The site on ubiquitin-conjugating enzyme E2 S posed a mixed chemical problem: a helix bearing positive charges lay beside an acidic loop, with hydrophobic side chains spread across both. A binder had to cover those nonpolar groups while accommodating both kinds of charge.

Target sequence: MNSMSNVENLSPQIIRRVSKELQDLTKTPPEGIHVCINEEDITDVQAIIDGPAGTPYSNGYFKVKLLLSKNFPSVPPKAFFLTKIFHPNVDTKNGEICVNTLKKDWNPDLGIKHILLTIKCLLIVPNPESALNEEAGKLLLEHYDDYSRRATMMTEIHAQASKCSKLGYKSSESRQSNIENQHSGNTSQGHAGSTSSSSVSGSDSRQSRIIQHQKESCRCY

Starting minibinder, 63 residues: DREIRRMVLDFLDRNAHVKDDDRLYDLHYEEFRGFVRFFSFLKAYDEIIDDWLRRQGRPPTSR

Predicted structure:
């Protein structure tokens, strides 16, 4: 009886599909998503998602894992945060992610890129109706400042770039050149075109527009 | 990397008699699935196959 041999249960054609999807994600990665290739087991699908700007997860790096079942793609994979995170839709014990795309809204044509984008969007717009973490769900609805403070603290503790340096997914080392330089992901969200001079009010207003724009782009996820 | 591409080309040339694209892929899969860098062999196949098929006078693989 085998408990974890997914590669033995997938057909060569499904393996080819997974390989092609990972190749595409490596060649043209979505913003803030970086796949991690395991050459010995290509069904071991992992990625790092940058915490979106203007969220409590900002400046964090979150490792996720997709677990493909033997019936993939007819059955959606399960998804897990491997990095500890305070989030309503993430199970506190094992990191499992609850989202409709991986349940009632699954379509075999969606693919790995869509799943990773859905997870990124869950960081931008948490779903209080699917709360696996009831405490986080209640804070999100009733005491947002407390939710944000707790999520920010967990991000600072568990999701720093130094915790991701062992992933091996990135070679450019621009992010890993120096550990102390890995305040990483900070200002490099890269909207250098900002001309606002008033650091206080201008900064808040710009962050609100950034978040609203991200929310608009997430409507389909 | 250059050696992997050469091995895939040699594999394809040895199996030029196989006219079914899916069967050709399955043979590639079985030939290289035991290698540590199996993903690199899959990647090389996908990068090479359509040009190789064209040189054989065959249409490219379907999407």
């Amino acid at each position: 009886m085998n408990s974890m041999s997914n590669v033995e249960n997938l057909s060569p054609q499904i393996i080819r599909r997974v390989s092609k999807e990972l190749q595409d994600l490596t060649k043209t990665p979505p913003e803030g998503i970086h796949v991690c290739i395991n050459e010995e087991d290509i069904t071991d699908v992992q990625a790092i998602i940058d915490g979106p700007a203007g969220t409590p997860y900002s400046n964090g790096y979150f490792k996720v894992k997709l677990l493909l079942s033997k019936n993939f793609p007819s059955v959606p994979p399960k998804a897990f945060f491997l990095t500890k995170i305070f989030h309503p839709n993430v199970d506190t014990k094992n990191g499992e992610i609850c989202v409709n795309t991986l349940k009632k809204d699954w379509n075999p044509d969606l693919g790995i890129k869509h799943i990773l984008l859905t997870i990124k969007c869950l960081l931008i717009v948490p779903n209080p109706e699917s709360a696996l973490n009831e405490e986080a769900g209640k804070l999100l609805l009733e005491h947002y400042d407390d939710y944000s403070r707790r999520a920010t603290m967990m991000t600072e503790i568990h999701a720093q770039a130094s915790k991701c340096s062992k992933l091996g997914y990135k070679s450019s080392e621009s992010r890993q050149s120096n550990i102390e330089n890995q305040h990483s992901g900070n200002t490099s969200q890269g909207h250098a075109g900002s001309t606002s001079s008033s650091s206080v009010s201008g900064s808040d207003s710009r962050q609100s527009r950034i978040i609203q724009h991200q929310k608009e782009s997430c409507r389909c996820y | 990397d250059r050696e992997i591409r050469r091995m895939v080309l040699d594999f394809l040339d040895r199996n030029a008699h196989v006219k079914d694209d899916d069967r050709l892929y399955d043979l590639h899969y079985e030939e290289f699935r035991g290698f540590v860098r199996f993903f690199s062999f899959l990647k090389a196949y996908d990068e090479i196959i359509d040009d190789w098929l064209r040189r054989q006078g065959r249409p490219p693989t379907s999407r």

All structures and outcomes were computed rather than measured, with each binding change reflecting how a structure prediction rated that variant's interface.

## Variant 1: D46V

Binder D46, in helix 3, formed a salt bridge with target R16, lay against K20 and hydrogen-bonded to Q23. The thing to know about D46V is that it weakened the predicted interaction. No reliable pose emerged, plausibly because valine could supply neither the charge nor the hydrogen bond.

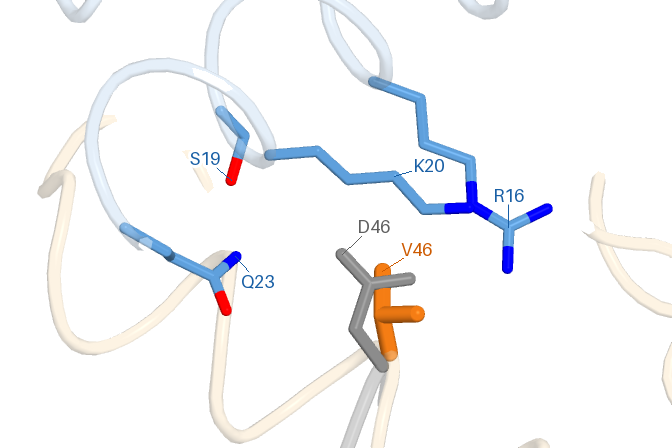
D46V laid onto the earlier pose, with the old side chain gray, the new one orange and target R16, S19, K20 and Q23 blue. The close-ups each come from a single predicted structure, whose polar contacts are dashed; the description keeps to bonds found in a majority of the models.

## Variant 2: F38D

Binder F38, in helix 3, only grazed target E39. Versus the best design so far, still the start, F38D was predicted to bind worse. Its placement was uncertain; the new carboxylate may have been repelled by the acidic loop.

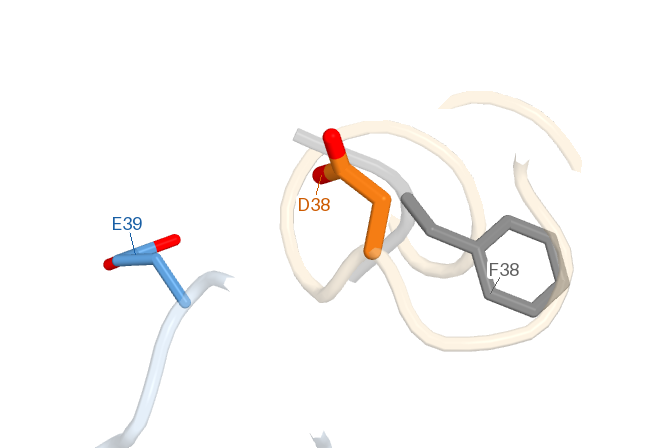
F38D beside target E39.

## Variant 3: Y25D

Binder Y25, in helix 2, rested on target P12, Q13 and R16 and hydrogen-bonded to the P12 backbone. In the Y25D variant, predicted recognition of the target was poorer. There was no dependable pose, but aspartate was probably too small to cover the same surface.

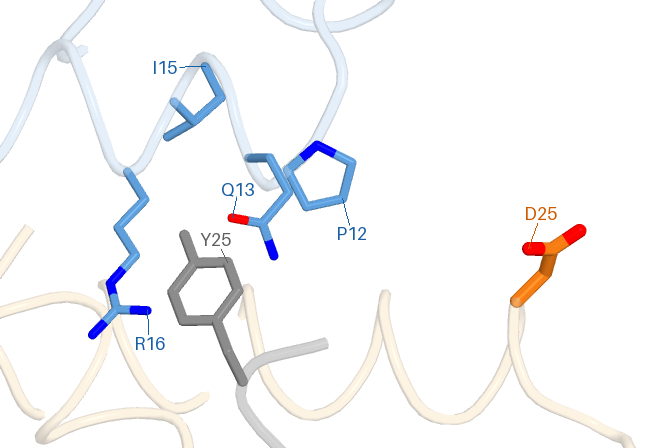
Y25D laid onto the earlier pose, with target P12, Q13, I15 and R16.

## Variant 4: S40R

Binder S40, in helix 3, hydrogen-bonded to target E39 through backbone and side chain. Put simply, S40R was expected to leave the binder sticking about as before, and it was not kept. The arginine only brushed E39. Binder R37 traded its salt bridge for contacts with target V7, E40 and I42, perhaps offsetting losses that included the hydrogen bond from binder Y25.

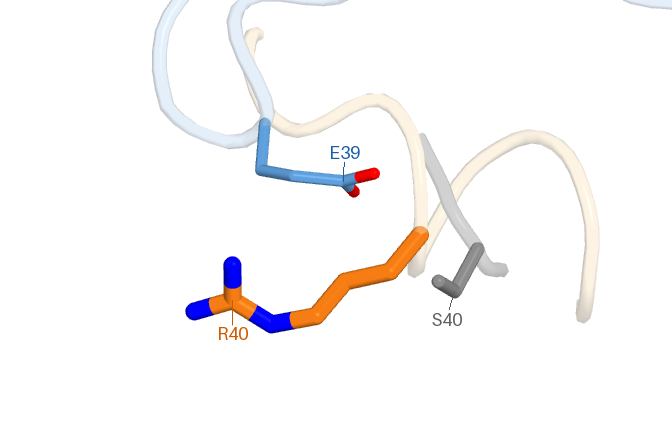
S40R beside target E39.

## Variant 5: V36S

Binder V36, in a loop, leaned against target E40. The computed verdict on V36S was an improved binder, and it became the best design so far. Serine kept the same contact, so the contacts did not explain the gain, though a hydroxyl may suit an acidic neighbor better than methyl groups do.

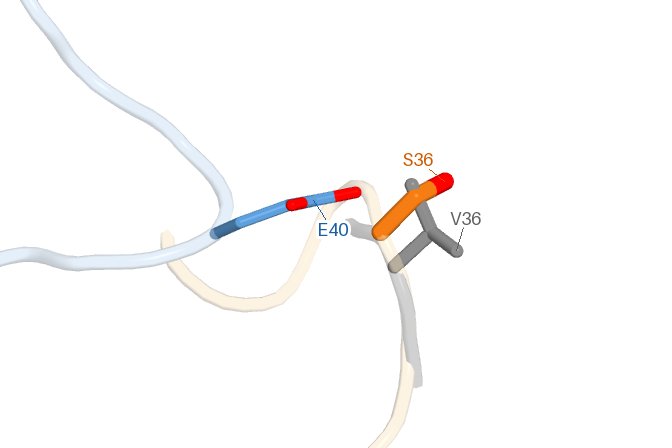
V36S next to target E40.

## Variant 6: R37K and K43Y

Binder R37, in the loop, formed a salt bridge with target E39, while K43 in helix 3 touched target Q23. With R37K and K43Y together, predicted affinity fell sharply, and no trustworthy pose remained. Lysine's shorter reach or tyrosine's bulk could have been responsible.

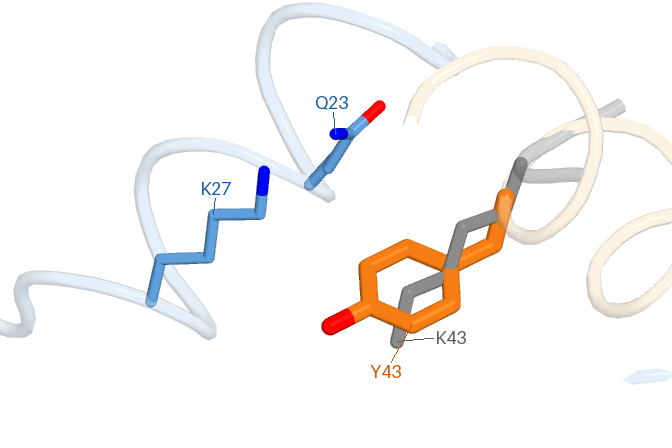
K43Y with target Q23 and K27.

## Variant 7: F35S

Binder F35, also in the loop, made only glancing contact with target E40. F35S greatly strengthened the modelled interaction and was carried forward with V36S. Serine likewise scarcely reached E40, but binder F39 gained a backbone hydrogen bond to target E39. Removing the ring may have let the neighboring backbone settle against the target.

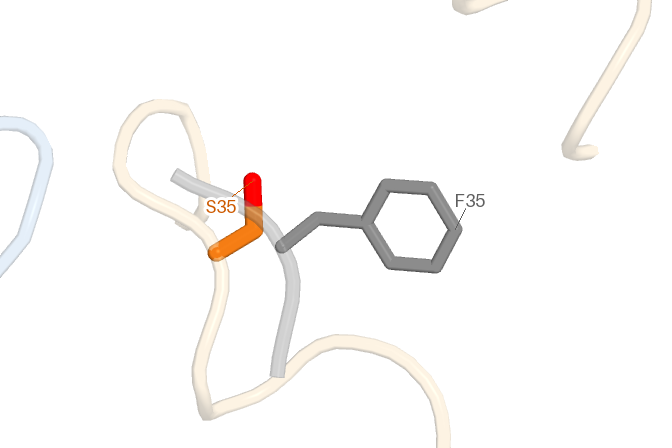
F35S, with no target residue close enough to be drawn.

## Variant 8: S36Y and I49D

Binder S36 sat against target E40, and I49 in helix 3 just reached target R16. Versus the best design so far, the variant with S36Y and I49D was predicted to bind far worse. It could not be placed reliably. Tyrosine may have crowded the loop, or aspartate may have destabilized helix 3.

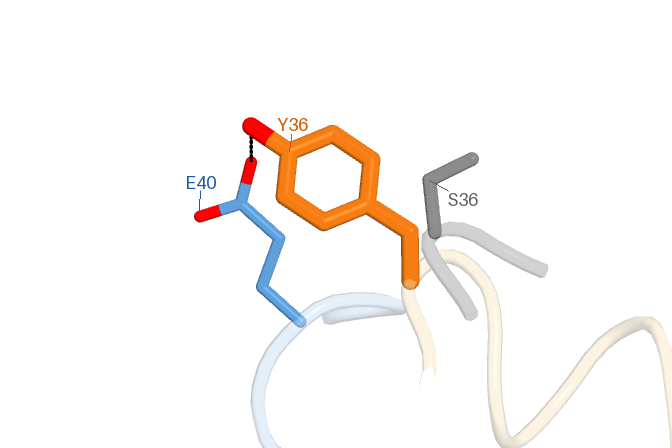
S36Y next to target E40.

## Variant 9: Y25L

Binder Y25 now hydrogen-bonded to the backbones of target P12 and R16 while lying against both and Q13. In the Y25L variant, computed recognition was much poorer. Leucine touched the same residues without the hydrogen bonds, and binder D46 gained packing against R16. Together with Y25D, this suggested a need for tyrosine's broad ring, its hydroxyl or both.

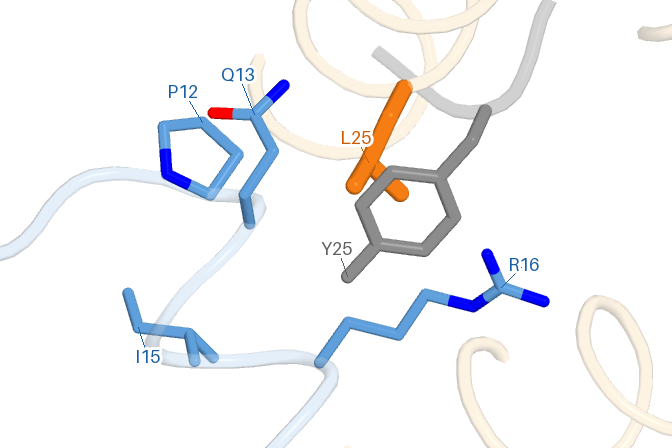
Y25L among target P12, Q13, I15 and R16.

## Variant 10: D46Y

Binder D46 still paired with target R16 and contacted K20 and Q23. Put simply, D46Y was predicted to make the binder stick far less tightly. No convincing pose emerged. As with valine, losing the charge beside two basic residues was a likely cause, possibly compounded by the ring's size.

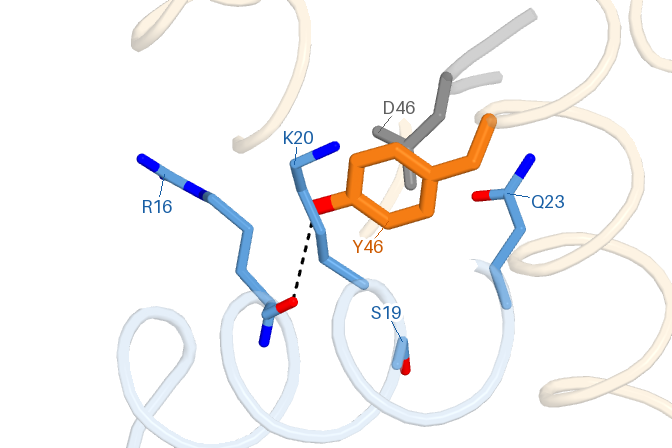
D46Y facing target R16, S19, K20 and Q23.

## Variant 11: L42N and D46E

Binder L42, in helix 3, contacted target S19 and I42, a turn away from the salt bridge between binder D46 and target R16. For L42N with D46E, the predicted verdict was an improved binder, and both replacements joined F35S and V36S.

N42 retained leucine's contacts. E46 kept the salt bridge and lay along target R16 and K20, without the bond to Q23. In helix 2, binder D22 gained packing and a backbone hydrogen bond with target Q13, and D26 met target P12. Binder Y25 lost its bond to P12, while F39 lost contact with target S19 and a hydrogen bond to E39. Glutamate's longer reach may have allowed this adjustment, but neither replacement was tested alone.

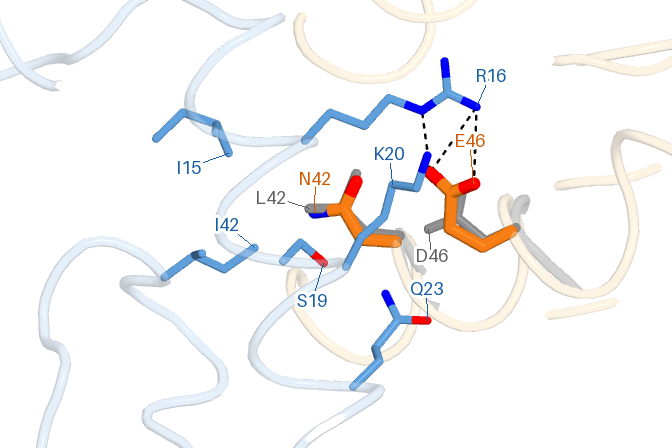
L42N and D46E with target I15, R16, S19, K20, Q23 and I42.

## Variant 12: F38N and N42T

Binder F38 now shared a backbone-to-backbone hydrogen bond with target E39 and touched target I42, while binder N42 met S19 and I42. With F38N and N42T, expected affinity dropped steeply, and the pose was unresolved. Losing the ring or putting a branched threonine in the helix might each have contributed.

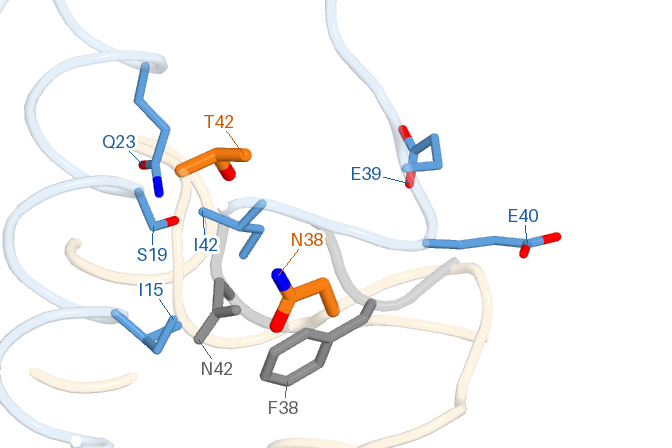
F38N and N42T laid onto the earlier pose, near target S19, E39 and I42.

## Variant 13: E46N

Binder E46 lay along target R16 and K20, pairing with the arginine's charge. The main point about E46N is that it weakened the computed interaction. Asparagine hydrogen-bonded to target R16, S19 and Q23, and binder E47 also bonded to Q23. These bonds apparently could not make up for the salt bridge.

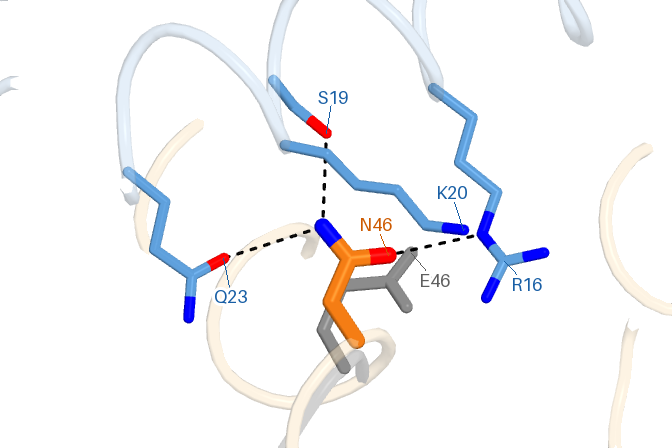
E46N facing target R16, S19, K20 and Q23.

## Variant 14: F39I

Binder F39, in helix 3, nestled among target L22, Q23, I37, E39 and I42, its backbone bonded to that of E39. Versus the best design so far, F39I was modelled as binding far worse. No reliable pose was found; the shorter, branched isoleucine probably could not fill the space between the target's helix and loop.

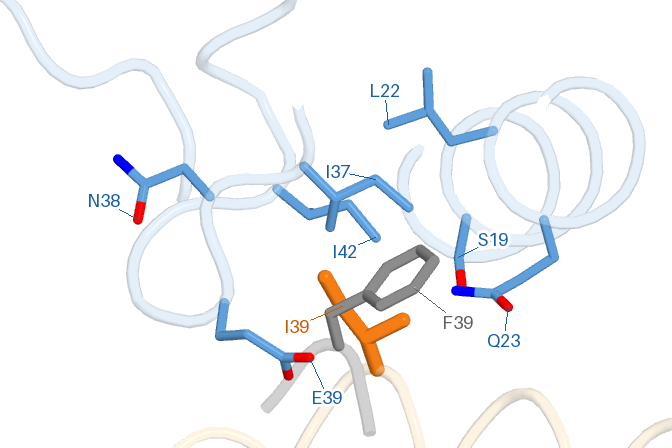
F39I among target L22, Q23, I37, E39 and I42.

## Variant 15: D26M

Binder D26, in helix 2, touched target P12 and hydrogen-bonded to Q13. In the D26M variant, predicted recognition was much poorer. Methionine contacted target P12 and I15, and the pose shifted: binder Y25 and Y29 left P12 while D22 moved onto it. A long nonpolar side chain in place of a polar anchor may have pushed helix 2 out of register.

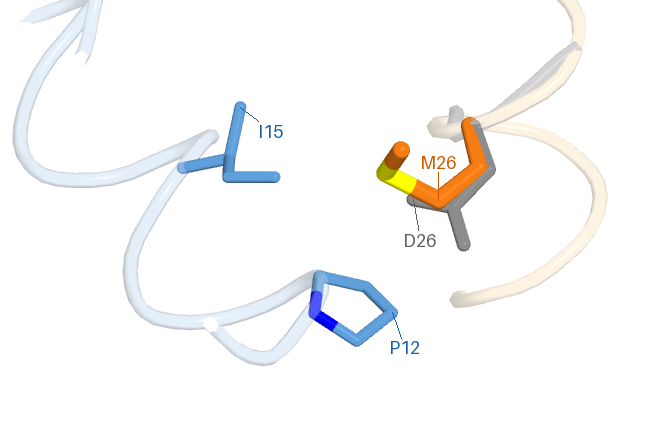
D26M near target P12 and I15, with the old binder laid onto the new pose.

## Variant 16: Y29L

Binder Y29, in helix 2, covered target P12 and I15. In short, Y29L was expected to make the binder stick less tightly. Leucine kept both contacts, but binder D26 lost its bond to target Q13, and E46 its packing against target R16. The ring may have helped set the binder's angle.

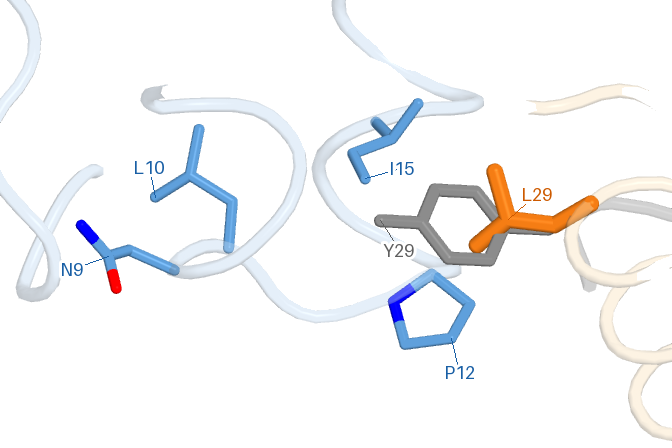
Y29L with target N9, L10, P12 and I15.

## Variant 17: S40E

Binder S40 still held target E39 through hydrogen bonds. The computed verdict on S40E was a severely impaired binder, with no dependable pose. Since arginine had been tolerated without those bonds, repulsion from the target's acidic loop seemed the likelier cause.

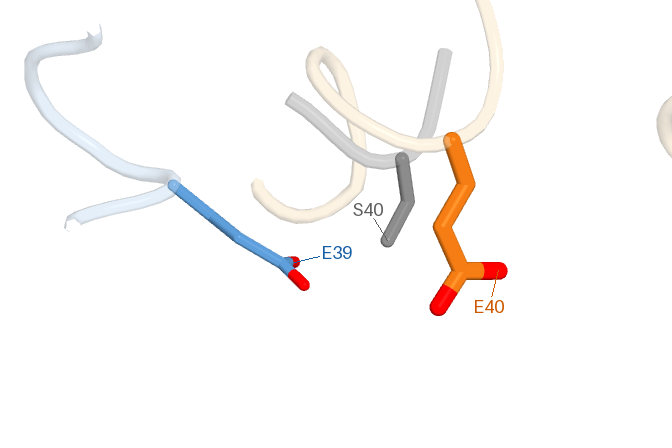
S40E beside target E39.

## Variant 18: R37H and E46L

Binder R37 and E46 formed salt bridges with target E39 and R16, respectively. For the variant with R37H and E46L, predicted affinity fell far below that of the best design so far. Histidine hardly reached E39, and leucine rested on target R16, S19 and K20. Binder D22 gained a salt bridge to R16, and F38 touched target I15. Losing both original charge pairs probably outweighed these gains, though their shares could not be separated.

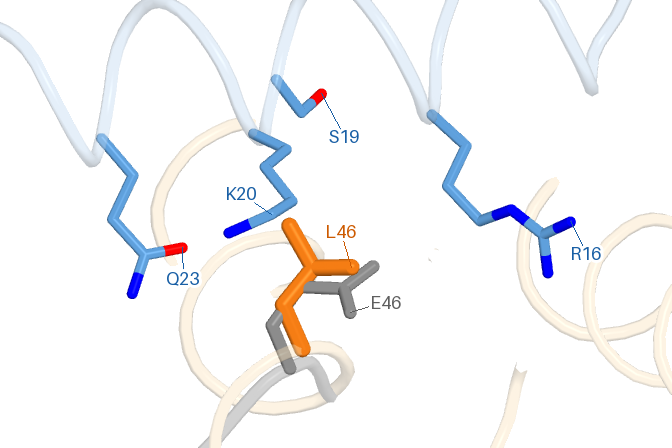
E46L facing target R16, S19, K20 and Q23.

## The best design and what the target favored

The best design overall carried F35S, V36S, L42N and D46E. It had a confidently modelled interface and was predicted to bind far better than the start.

Final sequence: DREIRRMVLDFLDRNAHVKDDDRLYDLHYEEFRGSSRFFSFNKAYEEIIDDWLRRQGRPPTSR

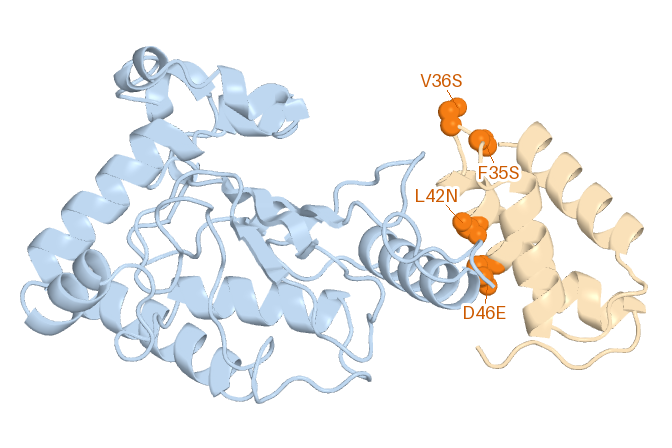
The final complex, with the target pale blue, the binder pale orange and side chains that differ from the start as orange spheres.

The predictions favored an aromatic framework: binder F39 between the target's helix and loop, Y25 and Y29 around target P12, and probably F38 against target I42. Aliphatic replacements at 25, 29 and 39 all fared worse, as did methionine in place of binder D26, which bonded to target Q13.

Around that framework, they favored complementary charge. Binder position 46 did best with an acid facing target R16 and K20. Binder R37 paired with target E39, although it was never changed alone. Small polar serines were preferred at binder loop positions 35 and 36, and asparagine at 42 was accommodated alongside E46. The predictions argued against neutral residues at 46, and against acids at binder positions 38 and 40, next to the target's acidic loop.